# A minibinder against a putative protease/amidase from Alteromonadales

The binder covers a patch of loops and helices on a putative intracellular protease/amidase from Alteromonadales. The patch mixes aromatic and aliphatic side chains with charged groups and accessible backbone. All structures here are computed, and each change in binding reflects a model's assessment of the interface rather than a measurement.

Target sequence: MFKVIGLLWFMLLSAFTEQALANMNNSGKVLFILSADKHGYYLPEVVEPYQHIINNGYSVEFASPDGRPGRPVAYKLLSKQAQADYKIMRKNSNIDLPTPLKSIQPKDYIAFYVPGGAGPMFDLAGHPEMARLSLAFLAQDKIISAVCHGPAAFVDIKNADGNYLVSGLKVTAKSNAEEGRWARQNYAFLLQDKLQAQGAQFTYTSPGEPYVIHDNGVLTGQNPKSALPTAIVLIKLLQKDRS

Starting binder, 76 residues: MKLIDTEDGIEVEKDGDDYILRYRGKEARVNTKTRKLKVNYKSKNITVDLEPLLDYMYGNLLKVAKVYAKDILEKL

Modelled complex:
Amino acid sequence: MFKVIGLLWFMLLSAFTEQALANMNNSGKVLFILSADKHGYYLPEVVEPYQHIINNGYSVEFASPDGRPGRPVAYKLLSKQAQADYKIMRKNSNIDLPTPLKSIQPKDYIAFYVPGGAGPMFDLAGHPEMARLSLAFLAQDKIISAVCHGPAAFVDIKNADGNYLVSGLKVTAKSNAEEGRWARQNYAFLLQDKLQAQGAQFTYTSPGEPYVIHDNGVLTGQNPKSALPTAIVLIKLLQKDRS
Amino acid sequence: MKLIDTEDGIEVEKDGDDYILRYRGKEARVNTKTRKLKVNYKSKNITVDLEPLLDYMYGNLLKVAKVYAKDILEKL
Repeated sequence: MFKVIGLLWFMLLSAFTEQALANMNNSGKVLFILSADKHGYYLPEVVEPYQHIINNGYSVEFASPDGRPGRPVAYKLLSKQAQADYKIMRKNSNIDLPTPLKSIQPKDYIAFYVPGGAGPMFDLAGHPEMARLSLAFLAQDKIISAVCHGPAAFVDIKNADGNYLVSGLKVTAKSNAEEGRWARQNYAFLLQDKLQAQGAQFTYTSPGEPYVIHDNGVLTGQNPKSALPTAIVLIKLLQKDRS
Repeated sequence: MKLIDTEDGIEVEKDGDDYILRYRGKEARVNTKTRKLKVNYKSKNITVDLEPLLDYMYGNLLKVAKVYAKDILEKL
């Protein structure tokens, strides 16, 4: 009799701990959308947001336009700790073999995030799958986010009513004041100009200073220093919805 | 004129349009107009275009050049 009772309590306790672990691991998945363009994505805008998100109990999946790995740039500008974190991230994620955007089902994710670098200006701006995913996420009350040049993913997207997605929204991105000689020589447009031409209420702070804004499910950060703050605000918004 | 910035253990000298960055007995050179970092060491010739990185950093050429020079020269 006592051996049977002890086994029953052990089995009940084991089931309870498995359910608790499952609940901890069920916080949700954030999609990171990377440029696959040769001009690359800015690695510091990936590593710190990623680390913050996983430290808060969420998981991350990486996607790119055709599933090709992107070109990470500026690895050497990471701190030694962030370089170590990046190496662990590569082992623990699909960043080196991203999911193609066309294979992404919005129901599987709670938000998405687009890091910057020059790449998004070339292969995410005007991309049909960015339009599909952005509209679907917003229609499901999910946050779409981007930082620096990542908001290029939101240009040329039209709602069902024919208006631009960004029209009337308060957004930020890499400001004209922060664009240098290379950007002015190589981009087809400056991102601030394009967003404003499509009706965005573009807001920003002093060049190089962090700035993040959320408006109607669109979360944007101005520059590289805004990347971690953008992820912090994202997590706060996700936790508020779950409460 | 020789300018020494020892915070990172890198000796900096200006030579016309170039900064010469010396570390561990080796040198890198960055041109302030082209913003390319060059290292020529034995048979190796390394060039890094820093211009795109300055756009991301809203940055100081010399600060970015020191990071890349130190990393390259440590590995040679």

The binder's first helix, including E51, P52, D55 and Y56, lies between target residues Y42, V73 and A118 and the target segment from E178 to A183. Its second helix presents V67, Y68 and D71 to target K76 and L77. Each candidate is built on the incumbent, the best design so far, and compared with it.

## The two helices and the neighbouring strand

The candidate R35Y/Y56F is predicted to bind more tightly than the starting design and becomes the incumbent. Binder R35, on a strand, sits near the like-charged target R181, whereas tyrosine packs against that arginine. At binder position 56, phenylalanine gives up the tyrosine's hydrogen bond to the target A118 backbone and its packing with V73 and A118. It keeps target Y42 and G117 and reaches C148, H149 and P224. Relieved repulsion and a better-seated ring are both plausible causes, and cannot be separated.

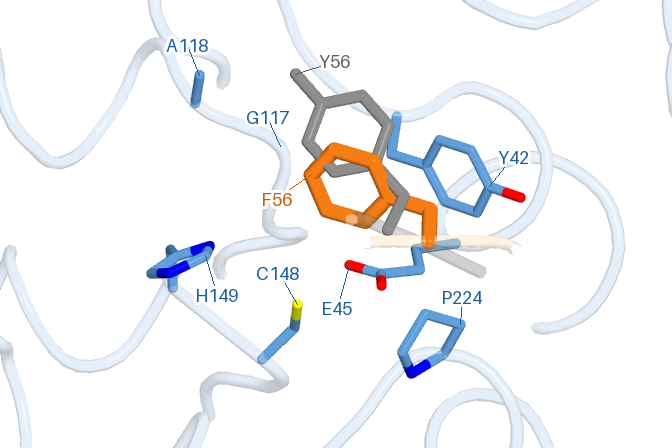
Y56F beside target Y42, G117, C148, H149 and P224, with the old side chain in gray, the new one in orange and target residues in blue. These views use one predicted model apiece and draw its polar contacts as dashes; the text goes by what most predictions agree on, which may be fewer bonds.

Y68K is predicted to be strongly affinity-reducing. Binder Y68 rests against target K76 and L77, and with lysine in its place the model finds no reliable binding mode. The substitution removes a broad ring and puts a positive charge near a target lysine, either of which could explain the loss.

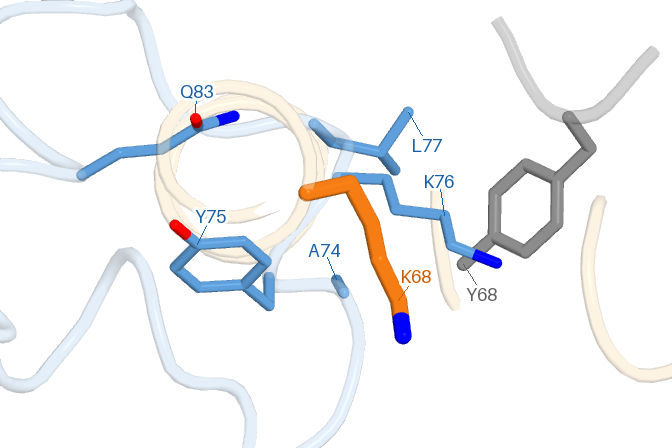
Y68K near target K76 and L77, with the variant laid onto the earlier design's pose.

The binder carrying Y35Q/E51D/L53V/D55E underperforms the incumbent in predicted binding, and its placement is uncertain. In the incumbent, Y35 and E51 engage target R181, L53 touches target A74, and D55 hydrogen-bonds to the target G180 backbone. Both acids keep their charge but change their reach, which may matter, although no single substitution can be blamed.

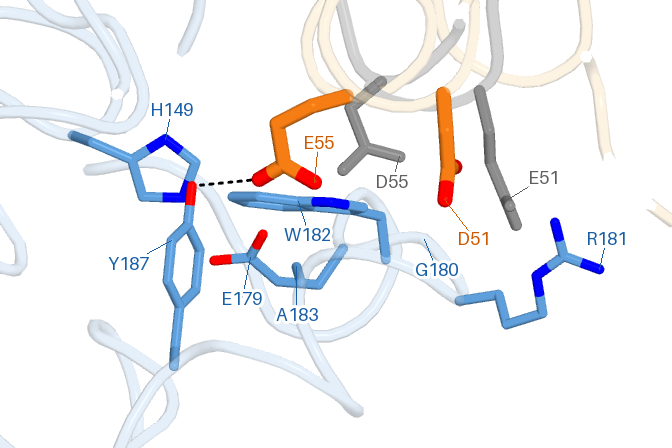
D55E and E51D beside the target segment from E179 to A183.

P52Y appears to boost predicted binding and is carried forward. Proline at this first-helix position touches only target W182. Tyrosine retains that contact, extends to target V73 and A118, and hydrogen-bonds to the backbone of H39 and A118. A large ring with a polar tip probably fills space that proline leaves empty while satisfying backbone groups around it.

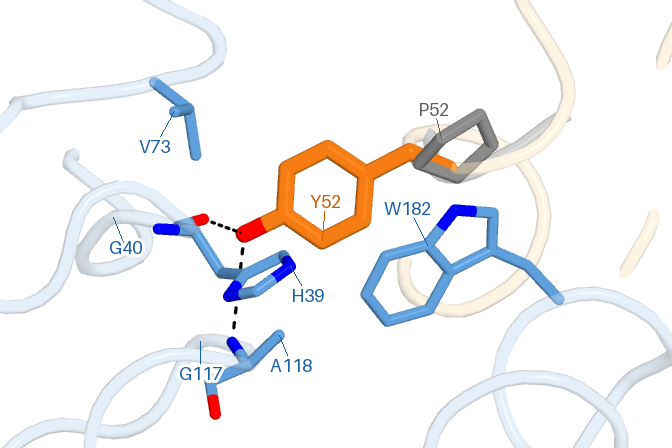
P52Y among target H39, V73, A118 and W182.

## The contacts with target K76 and the loop around G180

With D71I, predicted binding moves downward. Isoleucine still touches target K76 but cannot form the aspartate's salt bridge. Elsewhere, binder F56 loses target H149 and binder Y68 loses target L77, while binder E51 gains a hydrogen bond to the target W182 backbone. The charge pair may therefore help seat the binder as a whole.

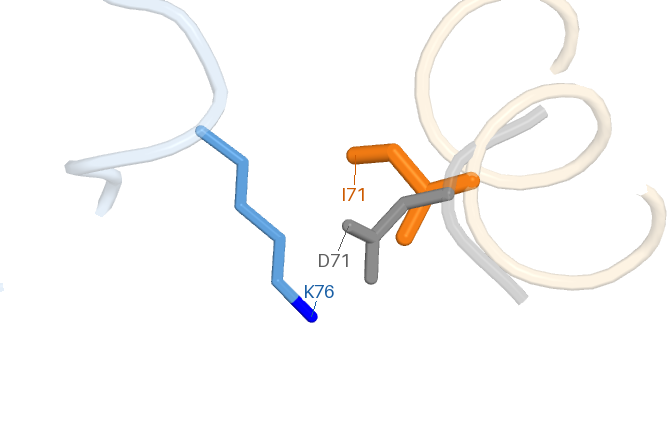
D71I next to target K76.

E51D/Y52R/D55E/D71N is predicted to bind far more loosely, and the model cannot place it with confidence. It replaces the binder's Y52 ring, neutralizes the partner of target K76, and alters the length of the acids facing target R181 and G180. Several disruptions may compound here.

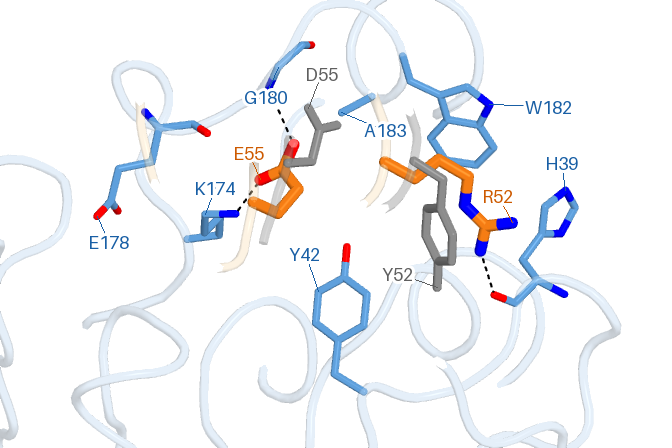
D55E and Y52R with target H39, K174, G180, W182 and A183.

The pair D55Q/Y68Q is modelled as sharply affinity-reducing, again without a dependable complex. In the incumbent, binder D55 hydrogen-bonds to the backbone of target G180 and A183, and Y68 covers target K76 and L77. Glutamine is longer than the aspartate and lacks the tyrosine's flat face, so either site could be responsible.

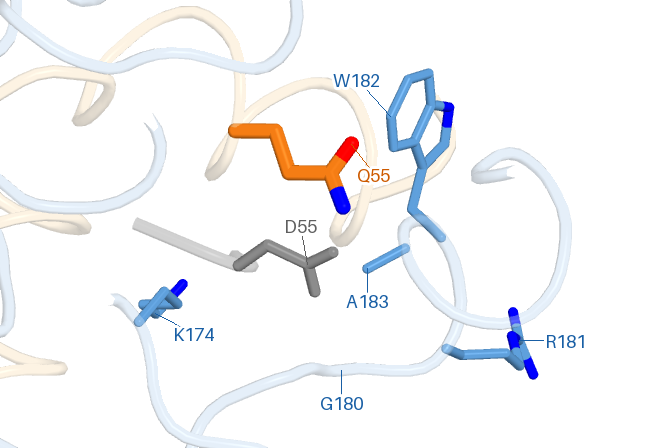
D55Q near target K174, G180 and A183, with the variant laid onto the earlier design's pose.

## The aromatic positions of both helices

Carrying T34I/Y52D/M57L/Y68F, the binder falls far short of the incumbent in predicted binding and has no well-defined placement. Of its two loop residues, T34 only grazes target R181 and M57 lies against target L77. Aspartate at binder position 52 is too short to span from target V73 to W182 as tyrosine does, making it a likely but unproven contributor.

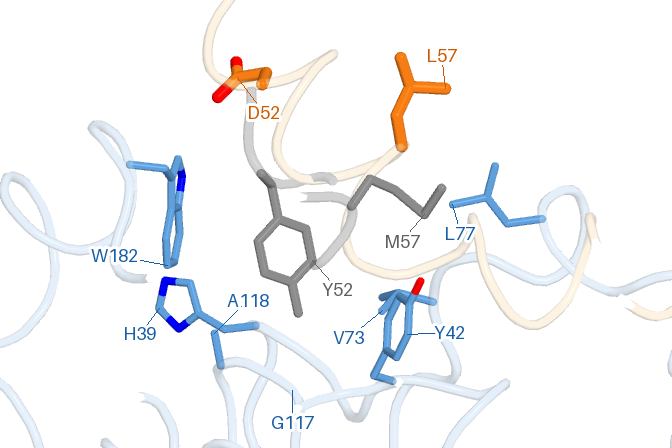
Y52D and M57L near target V73, L77, A118 and W182, with the variant laid onto the earlier design's pose.

F56I appears to be neutral for predicted binding, so the incumbent keeps F56. Isoleucine preserves packing with target Y42 and G117 and adds a backbone hydrogen bond involving target K174, but no longer reaches C148, H149 or P224. Binder Y35 and M57 also lose their packing on target R181 and L77, respectively. The contacts do not fully explain the tie, which suggests that this site accepts a hydrophobic side chain without a ring.

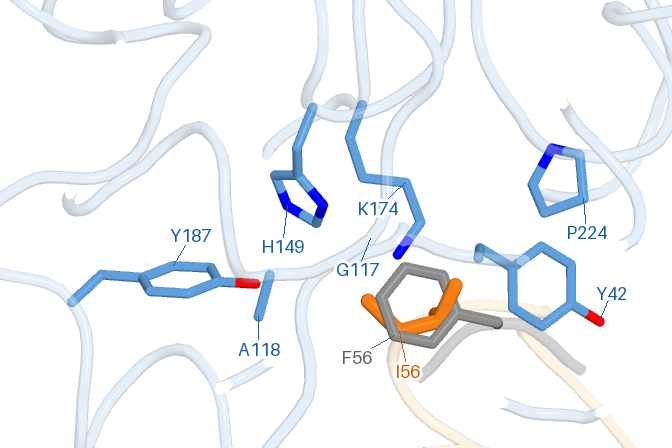
F56I among target Y42, G117, H149, K174 and P224.

For Y52P/Y68F, the predicted direction is steeply downward. The restored proline touches only target W182, surrendering the tyrosine's hydrogen bonds and wider packing. Binder F68 retains target K76 but loses L77. The reversion undoes an earlier gain, and the size of the drop hints that removing the Y68 hydroxyl also has a cost, though that change is not isolated.

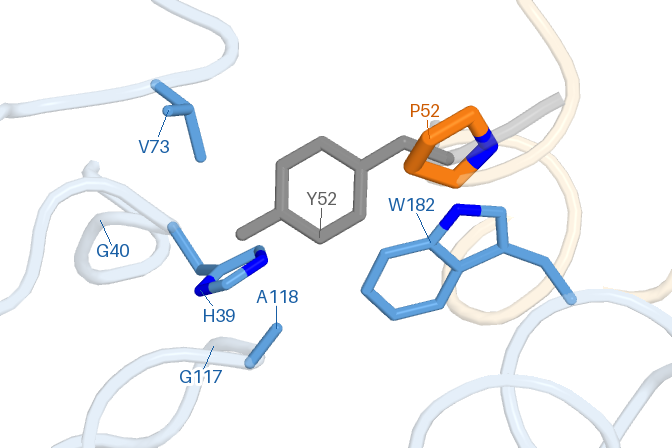
Y52P facing target H39, V73, A118 and W182.

K38T/Y52P/F56Y/D71E is expected to bind much more loosely and yields no trustworthy arrangement. Binder K38 has no persistent contact with the target, and D71E lengthens the partner of target K76. Positions 52 and 56 return to their starting residues, which probably accounts for part of the loss.

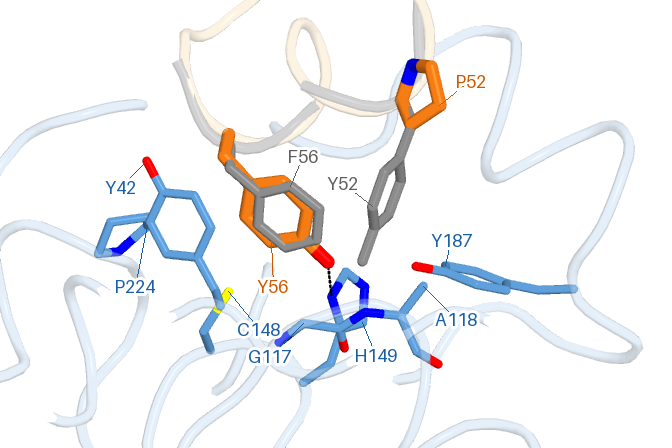
F56Y and Y52P with target Y42, G117, A118, C148 and H149.

## The first helix and the loop that follows it

D55S is predicted to be affinity-reducing. Serine keeps the backbone hydrogen bond involving target K174 and removes a negative charge near target E179, but loses the hydrogen bonds to the G180 and A183 backbone. Binder F56 also loses target C148, while binder E51 gains a bond to the target W182 backbone. Aspartate's fit to this loop seems to outweigh the repulsion it brings.

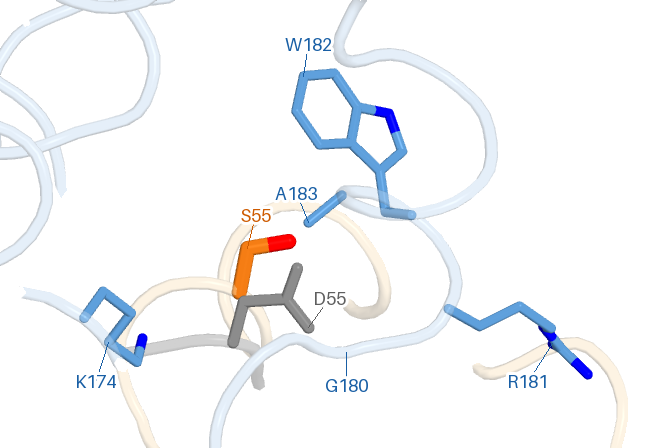
D55S beside target K174, G180 and A183.

The candidate D55G/M57Q/D71Y/K75R trails the incumbent in modelled binding. Binder Q57 keeps its contact with target L77 and adds a hydrogen bond to Y42, and binder R75 avoids the lysine's close approach to target K76. However, G55 loses the bonds to target G180 and A183, and Y71 touches K76 without a salt bridge. These losses echo D55S and D71I and probably dominate.

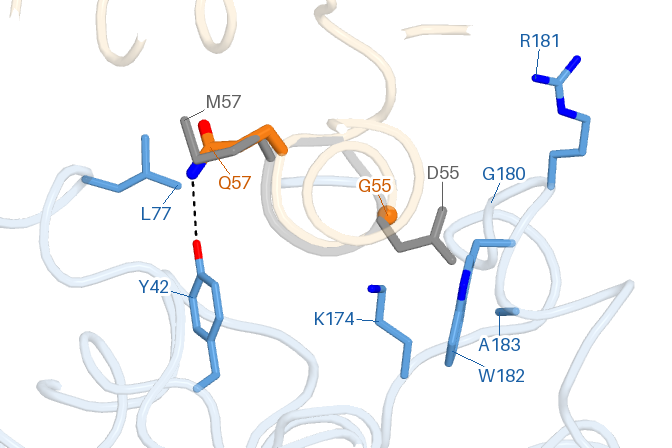
D55G and M57Q with target Y42, L77, K174, G180 and A183.

E51M appears to improve predicted binding and joins the incumbent. Glutamate forms a salt bridge with target R181 and packs against W182, whereas methionine lies against both. Binder Y52 also gains packing with target H39. An exposed salt bridge competes with water, so covering the arginine's aliphatic stem and the tryptophan ring may be worth more.

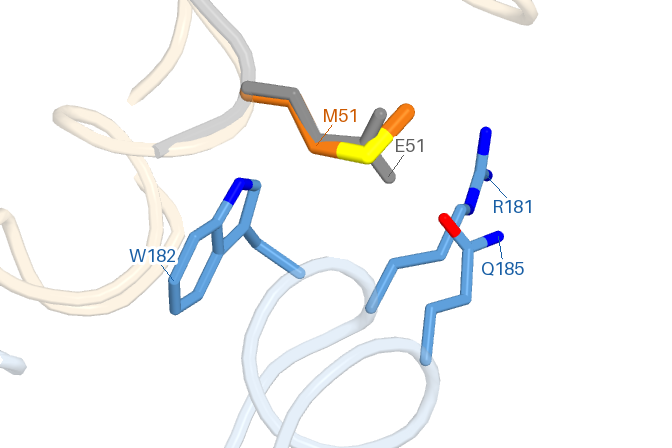
E51M against target R181 and W182.

With I4T/K36I/M57Q/Y58H, predicted binding moves upward, and all four substitutions are retained. Binder positions 4 and 36 make no sustained target contact before or after, and H58 touches target G208 as the tyrosine does. Q57 again adds a hydrogen bond to target Y42 while staying against L77. That bond is the most visible explanation, but no candidate tests it alone.

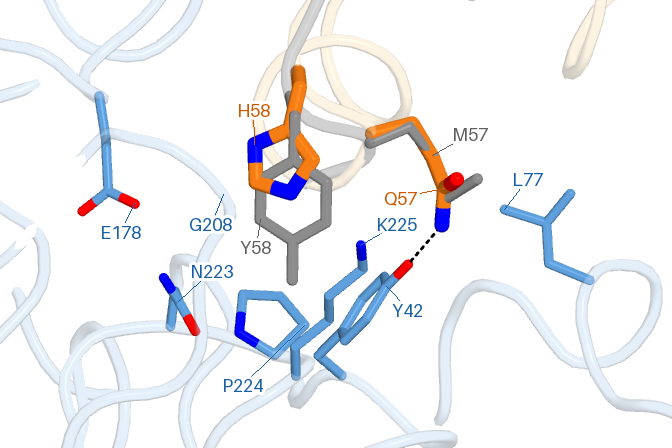
Y58H and M57Q near target Y42, L77 and G208.

## The interface as a whole

The best design carries I4T/R35Y/K36I/E51M/P52Y/Y56F/M57Q/Y58H. It is predicted to bind far better than the starting design, with a confidently modelled interface.

Final binder: MKLTDTEDGIEVEKDGDDYILRYRGKEARVNTKTYILKVNYKSKNITVDLMYLLDFQHGNLLKVAKVYAKDILEKL

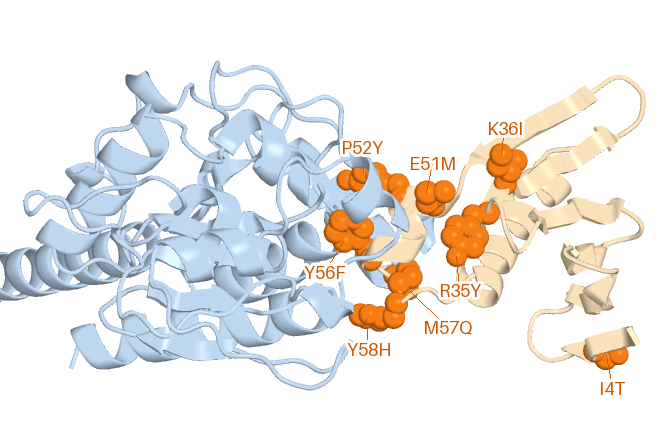
The final complex, with the target in pale blue, the binder in pale orange and side chains that differ from the start as orange spheres.

The predictions favor a first helix that combines packing with hydrogen bonds to the target backbone. They prefer tyrosine at binder position 52, between target H39, V73, A118 and W182, and aspartate at 55, against the backbone from G180 to A183. Methionine suits position 51 beside target R181 and W182, and either phenylalanine or isoleucine serves at 56 against Y42 and G117. On the second helix, they favor tyrosine at 68 over target K76 and L77, and aspartate at 71 to pair with K76. Binder Y35 against target R181 and Q57 beside target Y42 have support only in combination with other changes.

The predictions argue against proline at binder position 52, serine at 55, lysine at 68 and isoleucine at 71. Every candidate that replaces D55, Y68 or D71, or removes Y52, is predicted to bind less well, even with conservative replacements, although most of these changes come in groups.